Designing a minibinder against a DUF5655 domain-containing protein

A phenylalanine on a loop marks this site on the target, a bacterial DUF5655 domain-containing protein. On one side of it is a helix bearing methionine, valine and arginine, and on the other are strands with both nonpolar and polar side chains. Every structure and every effect on binding described here is a computational prediction, not a measurement.

Target sequence: MSDSNATQTRLEIISDRTKDAHARIQQDFQSINPVVGLNRRMRNVGFPVDTITIDCLQTRRRIIILLNDETPETVQYQFAFKDKDPSSEFKTIQFNELTEQMLYDWIVSYFSSDKN

Starting binder, 70 residues: NELEEIVREIWEELDKVLRKIKKAMEKVLKKMGFSEEEINRKAMYFLAKQIDELEDIINEMVREYLAQNQ

Here is the predicted structure of the unmutated complex.
Amino acid sequence: MSDSNATQTRLEIISDRTKDAHARIQQDFQSINPVVGLNRRMRNVGFPVDTITIDCLQTRRRIIILLNDETPETVQYQFAFKDKDPSSEFKTIQFNELTEQMLYDWIVSYFSSDKN
Amino acid sequence: NELEEIVREIWEELDKVLRKIKKAMEKVLKKMGFSEEEINRKAMYFLAKQIDELEDIINEMVREYLAQNQ
């Protein structure tokens, strides 16, 4: 068995889907420019979890995505604020449901709020 | 380089603190009657958010340091 079998990690897959969504958002909207962060530090404190954050600097809103090795078929996520969060609960969806289009819809809906 | 080493050392100390917080949370939540599964989930969600916040703080400190030393 070869390591060069090119099995993409779940972190790489979601990162690529987010990059594709970002590229489409730049074509469709000039004011939405999310910042994507990736980290593996949960592993240092005993959780087999990778984290992806998608930030809107203008509204200070953040989408948090958790990829847990123990449940590889699911993803946990939360729509939050960078500085504060009145809720600590995450929602769960299937990994294959978190498509480029779903990420596009999340970013557009959550980061372009017309309420302000 | 030297900045990268300093940041790594900071995170080594933060990791130790975060592990202590995890253990403290597990102890308190167990006394409150939460199940093992609920305890694991609550600690995971809390620490994920704390790590995100610490990443933001550390990255800003690095950015400020680089700007002042250019």

Binder helix 1 lies along target R41, N44 and V45 and reaches target F47. Binder helix 2 covers target M42 and F47 and extends over the strands. Substitutions always refer to the binder, and each trial is made on and compared with the parent, the best design so far.

Trial 1. N40L/M44F scores below the parent. Like the asparagine, leucine only grazes target F47. Phenylalanine keeps the methionine's contacts with target M42, F47 and V49 and adds L66, but binder Y45 loses target L66 and binder I51 loses target M42. The rigid ring may shift its neighbours, though the two substitutions cannot be separated.

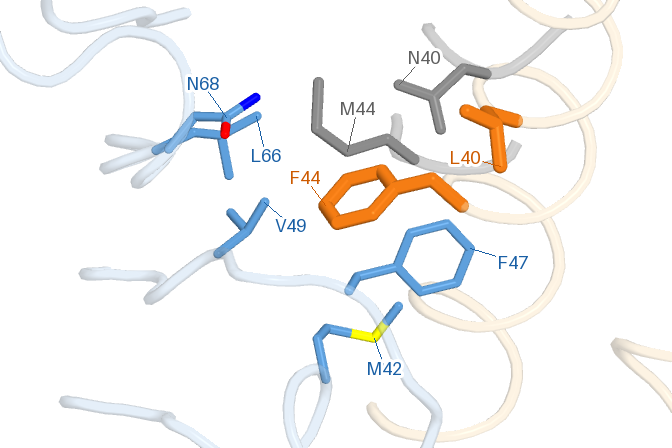
M44F and N40L near target M42, F47, V49 and L66, with old side chains gray, new ones orange and target residues blue. The close-ups each come from a single predicted structure, whose polar contacts are dashed; only those that persist from model to model count as bonds in the text.

Trial 2. K22Y/K42Q is predicted to bind far worse. Tyrosine rests on target F47 as the lysine does, and glutamine brushes target S88 from a position that had no steady contact. Two positive charges are gone, but the contacts do not explain so large a drop.

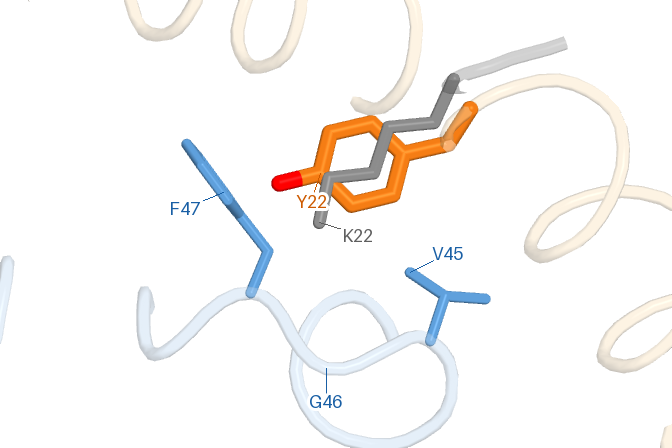
K22Y beside target V45, G46 and F47.

Trial 3. With W11Q/L18V, the design scores below the parent. Glutamine still lies against target R41 and adds a hydrogen bond to it, while valine still meets target V45. Both side chains are smaller than those they replace, so new polar contacts may not repay the lost nonpolar surface.

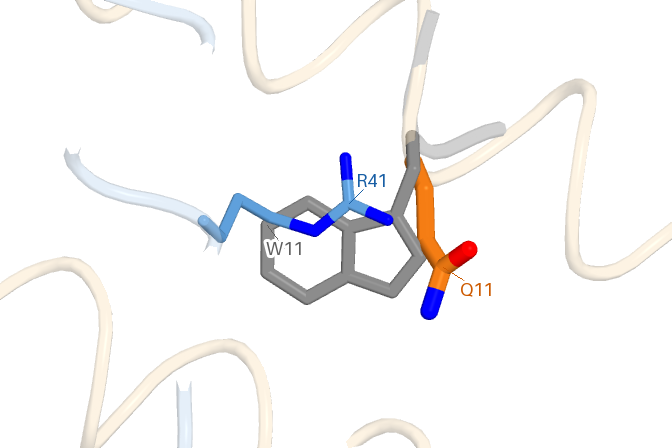
W11Q beside target R41.

Trial 4. N40R/K49L scores above the parent and takes its place. Where asparagine hardly reached target F47, arginine lies against the ring and forms a salt bridge with target E70. On the leucine side, the lysine's hydrogen bond to target Q78 and salt bridge with D85 give way to packing on target P86 and F90. Either change could account for the gain, since each suits the chemistry around it.

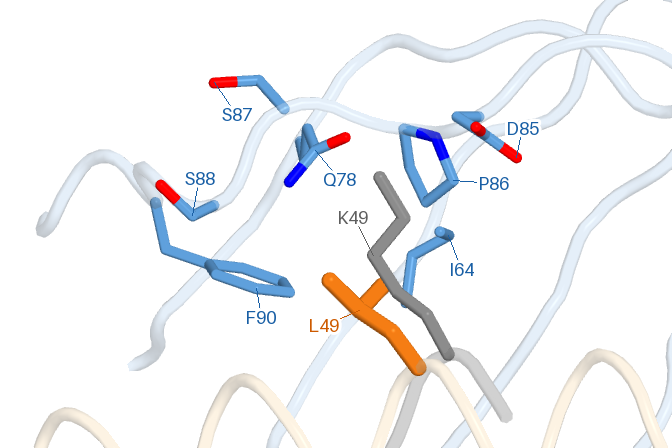
K49L among target Q78, D85, P86 and F90.

Trial 5. D15E/E55Q is predicted to bind better and becomes the new parent. Glutamate, one carbon longer than aspartate, keeps the hydrogen bond to target N44, packs against N44 and V45, and forms a salt bridge with target R41. Binder position 55 gives up its own bridge to that arginine and hydrogen bonds to target N39 instead. The exchange plausibly gives both side chains a comfortable partner.

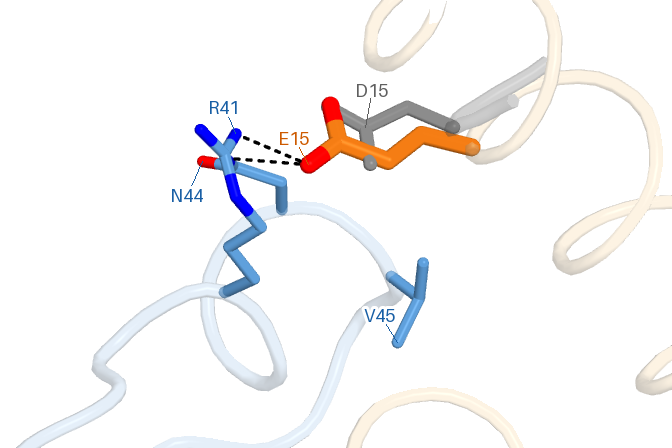
D15E beside target R41, N44 and V45.

Trial 6. K22R/A43T scores level with the parent and is not kept. Both positions still touch target F47, and arginine adds a hydrogen bond to the backbone of target V45. That extra bond brings no evident benefit.

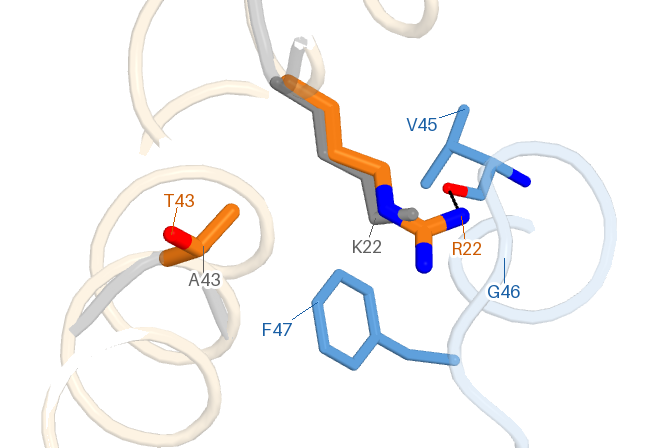
K22R and A43T near target V45, G46 and F47.

Trial 7. R40L/M44W falls far below the parent, and no reliable bound structure is predicted. Leucine cannot reproduce the arginine's salt bridge with target E70 or its hydrogen bond to the backbone of target G46. Tryptophan may also be too bulky for the methionine's place among target M42, F47, V49 and N68.

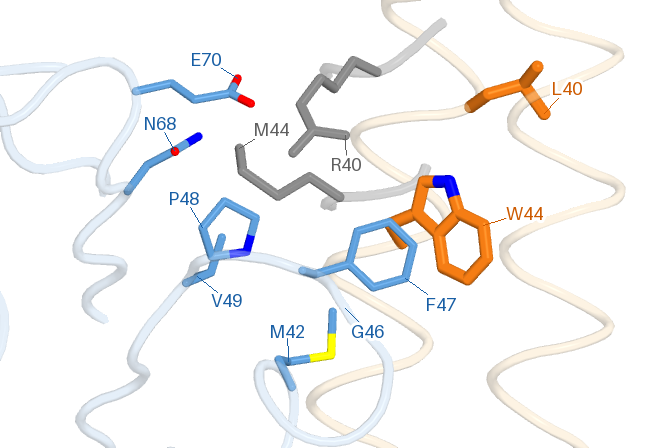
M44W and R40L near target M42, G46, F47, V49 and E70.

Trial 8. For R19Y/L49R, the prediction is worse binding. Tyrosine stays on target V45 but lacks the arginine's hydrogen bond to the backbone of target N44. At binder position 49, arginine only skims target P86, S87 and S88, where leucine sat against P86 and F90. A charged group seems a poor match for those nonpolar rings.

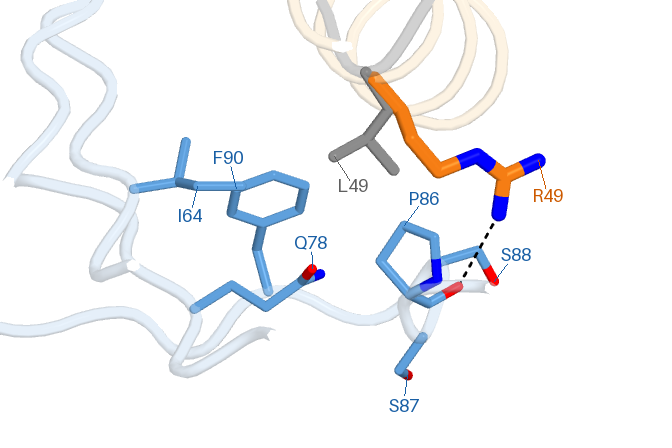
L49R near target P86, S87, S88 and F90.

Trial 9. A43F/M44W scores far below the parent. Phenylalanine makes no steady contact where alanine touched target F47. Tryptophan retains F47 but loses target M42, V49 and N68, and contacts rearrange further along binder helix 2. Two large neighbouring rings probably keep the helix from seating as before.

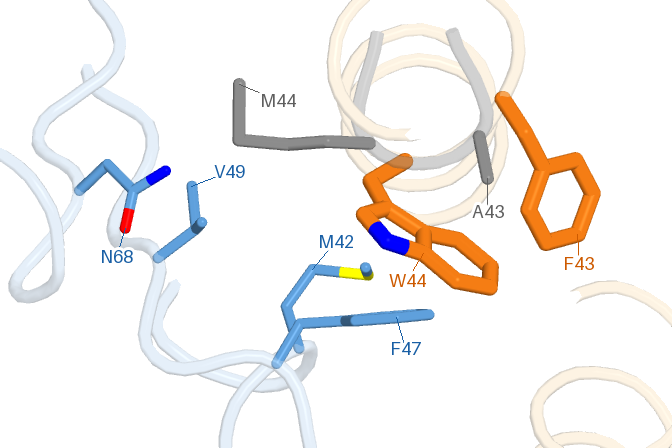
M44W and A43F near target M42, F47, V49 and N68.

Trial 10. R40E/L49A is predicted to bind worse. Glutamate loses the arginine's contacts and puts a negative charge next to target E70, while alanine reaches target P86 but not F90. Binder E53 also ends up close to target D85. Charge repulsion and thinner packing may both contribute.

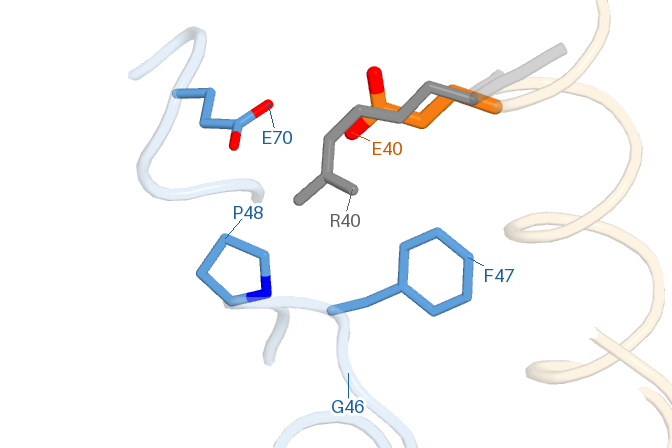
R40E near target G46, F47 and E70.

Trial 11. K22R/E36P leaves the score essentially unchanged, so the parent stays. Arginine again lies on target F47 and bonds to the V45 backbone, and binder position 36 has no steady target contact with either side chain. Together with trial 6, this suggests that lysine and arginine serve equally at binder position 22.

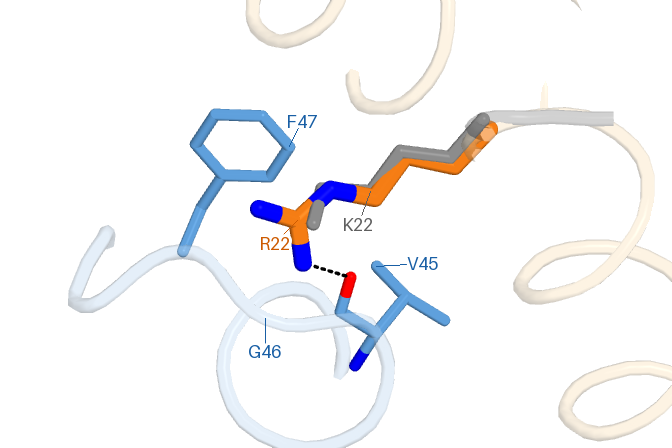
K22R beside target V45, G46 and F47.

Trial 12. I51L/D52E is predicted to bind about as well as the parent and is set aside. Leucine packs on target R41 and M42 just as isoleucine does. Glutamate leaves the aspartate's salt bridge with target R62 to hydrogen bond with N39 and lie against T51 and T53, apparently an even trade.

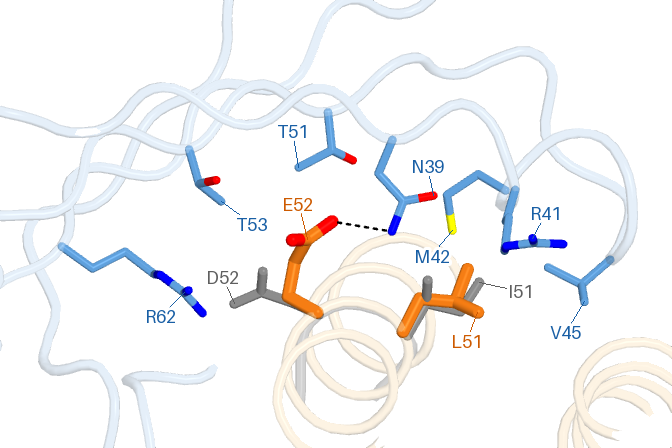
D52E and I51L near target N39, R41, M42, T53 and R62.

Trial 13. R19S/L49S scores below the parent. Serine at binder position 19 loses the backbone hydrogen bond to target N44 and scarcely reaches V45, and binder L18 also loses hold of that valine. Serine at position 49 keeps target P86 but, like alanine, misses F90. Both seem too short to cover the same surface.

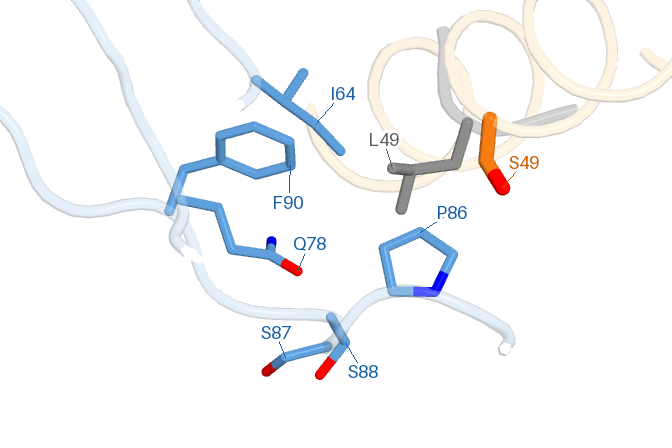
L49S near target P86 and F90.

Trial 14. E15Y/K22E scores about the same as the parent and is not carried forward. Tyrosine replaces the salt bridge to target R41 with a hydrogen bond and packing, and keeps contact with target N44 and V45. Glutamate at binder position 22 still rests on target F47, which suggests that positive charge is not required there.

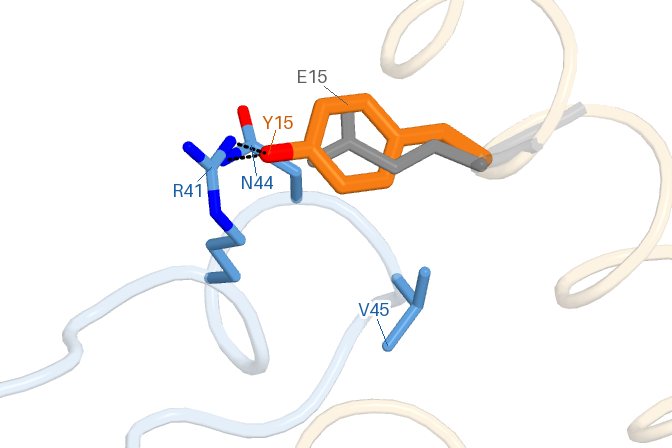
E15Y beside target R41, N44 and V45.

Trial 15. M44S/Q55E is predicted to bind far worse. Serine touches only target F47, losing the methionine's contacts with M42, V49 and N68. Glutamate keeps the hydrogen bond to target N39 and regains a salt bridge with R41, so the vacated nonpolar space is the likelier cause.

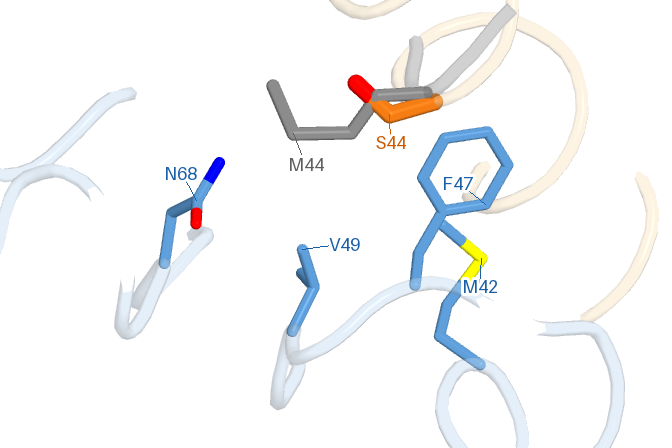
M44S among target M42, F47, V49 and N68.

Trial 16. L47M/I51L comes in below the parent. Methionine keeps the leucine's contacts with target M42 and F47 and adds V45, while binder position 51 keeps its partners. The contacts offer no explanation. Since I51L was tolerated in trial 12, suspicion falls on L47M, though neither is tested alone.

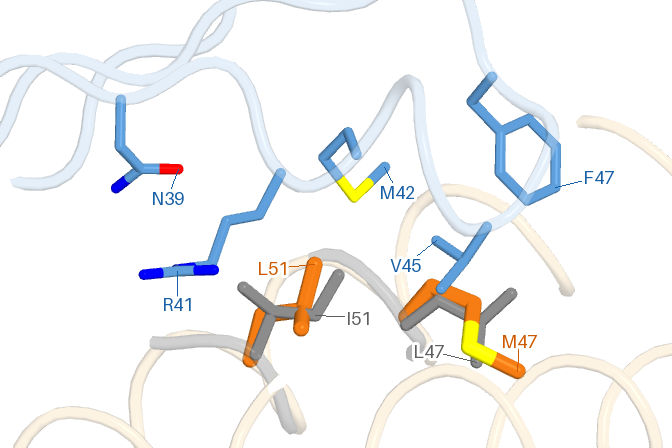
I51L and L47M near target R41, M42, V45 and F47.

Trial 17. M44A/L54D scores far below the parent, leaving no dependable model of the complex. Alanine is too short to fill the methionine's place against target M42, F47 and V49. Binder L54 has no steady target contact, but aspartate favors helices less than leucine and could disturb the binder's own fold.

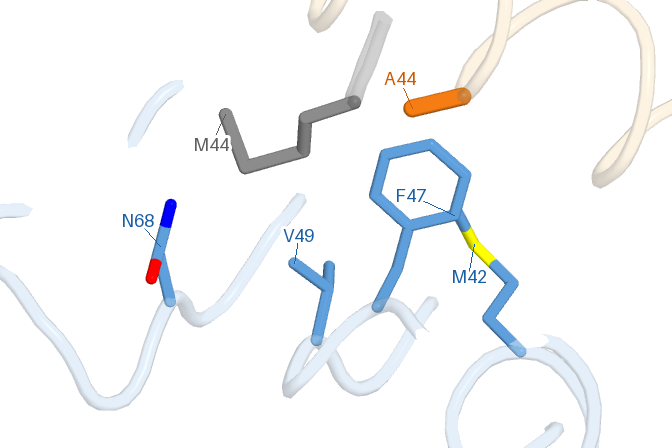
M44A among target M42, F47, V49 and N68.

Trial 18. With L18I/A48L, predicted binding is far worse. Isoleucine preserves the contact with target V45. Leucine keeps the alanine's contacts with target M42 and L66 and adds T51, while binder A43 loses target F47. A larger side chain where alanine already touches the target may prop helix 2 away from the surface.

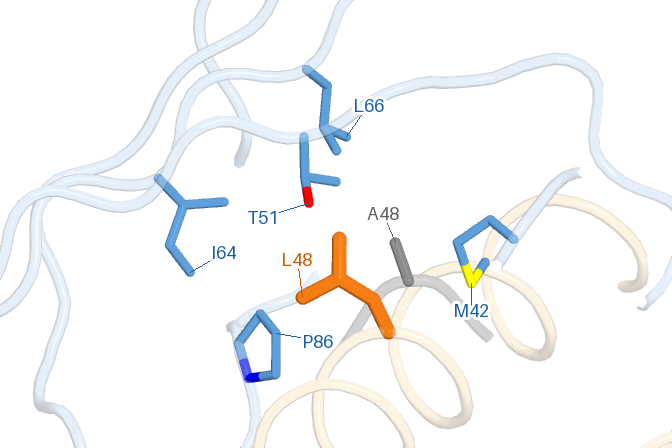
A48L among target M42, T51 and L66.

Trial 19. E15Y/R40H scores on a par with the parent, which is retained. Tyrosine again engages target R41, N44 and V45. Histidine lies on target F47 and hydrogen bonds to E70, apparently an adequate stand-in for the arginine's salt bridge and its bond to the G46 backbone.

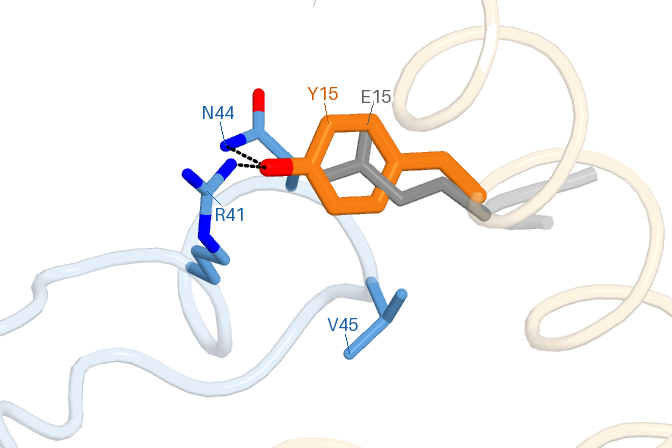
E15Y beside target R41, N44 and V45.

The best design is the one from trial 5, carrying D15E/N40R/K49L/E55Q. It is predicted to bind far better than the start, and its interface is modelled with confidence.

Final binder: NELEEIVREIWEELEKVLRKIKKAMEKVLKKMGFSEEEIRRKAMYFLALQIDELQDIINEMVREYLAQNQ

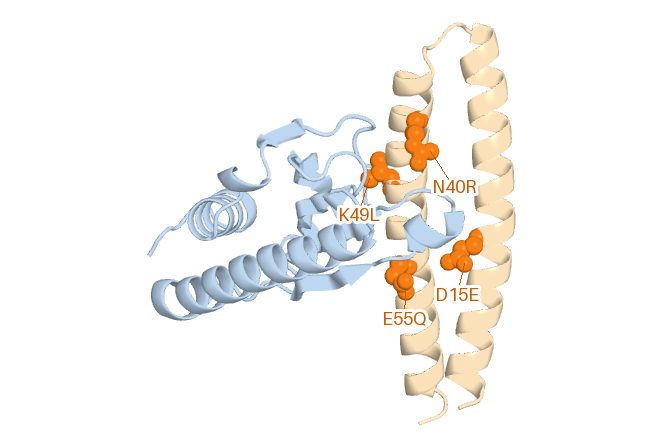
The final complex, with the target pale blue, the binder pale orange and the side chains that differ from the start as orange spheres.

The predictions favor a closely fitted nonpolar centre over target M42, F47, V49 and L66, formed by binder A43, M44, L47, A48 and I51. Methionine is preferred at position 44: every design with a larger or smaller residue there scores lower, although each carries a second substitution. Positions 43 and 48 appear to need small side chains.

Around that centre, the predictions favor arginine or histidine at binder position 40, lying on target F47 and bonding to E70, and leucine at 49, reaching both target P86 and F90. Along the target helix, they favor glutamate or tyrosine at binder position 15 to span target R41, N44 and V45, with binder W11, L18 and R19 retained and Q55 facing target N39. Binder position 22 tolerates lysine, arginine or glutamate, and the salt bridge from binder D52 to target R62 looks dispensable. The changes to avoid are added bulk or cavities at the centre, negative charge beside target E70, and small or charged residues facing target F90.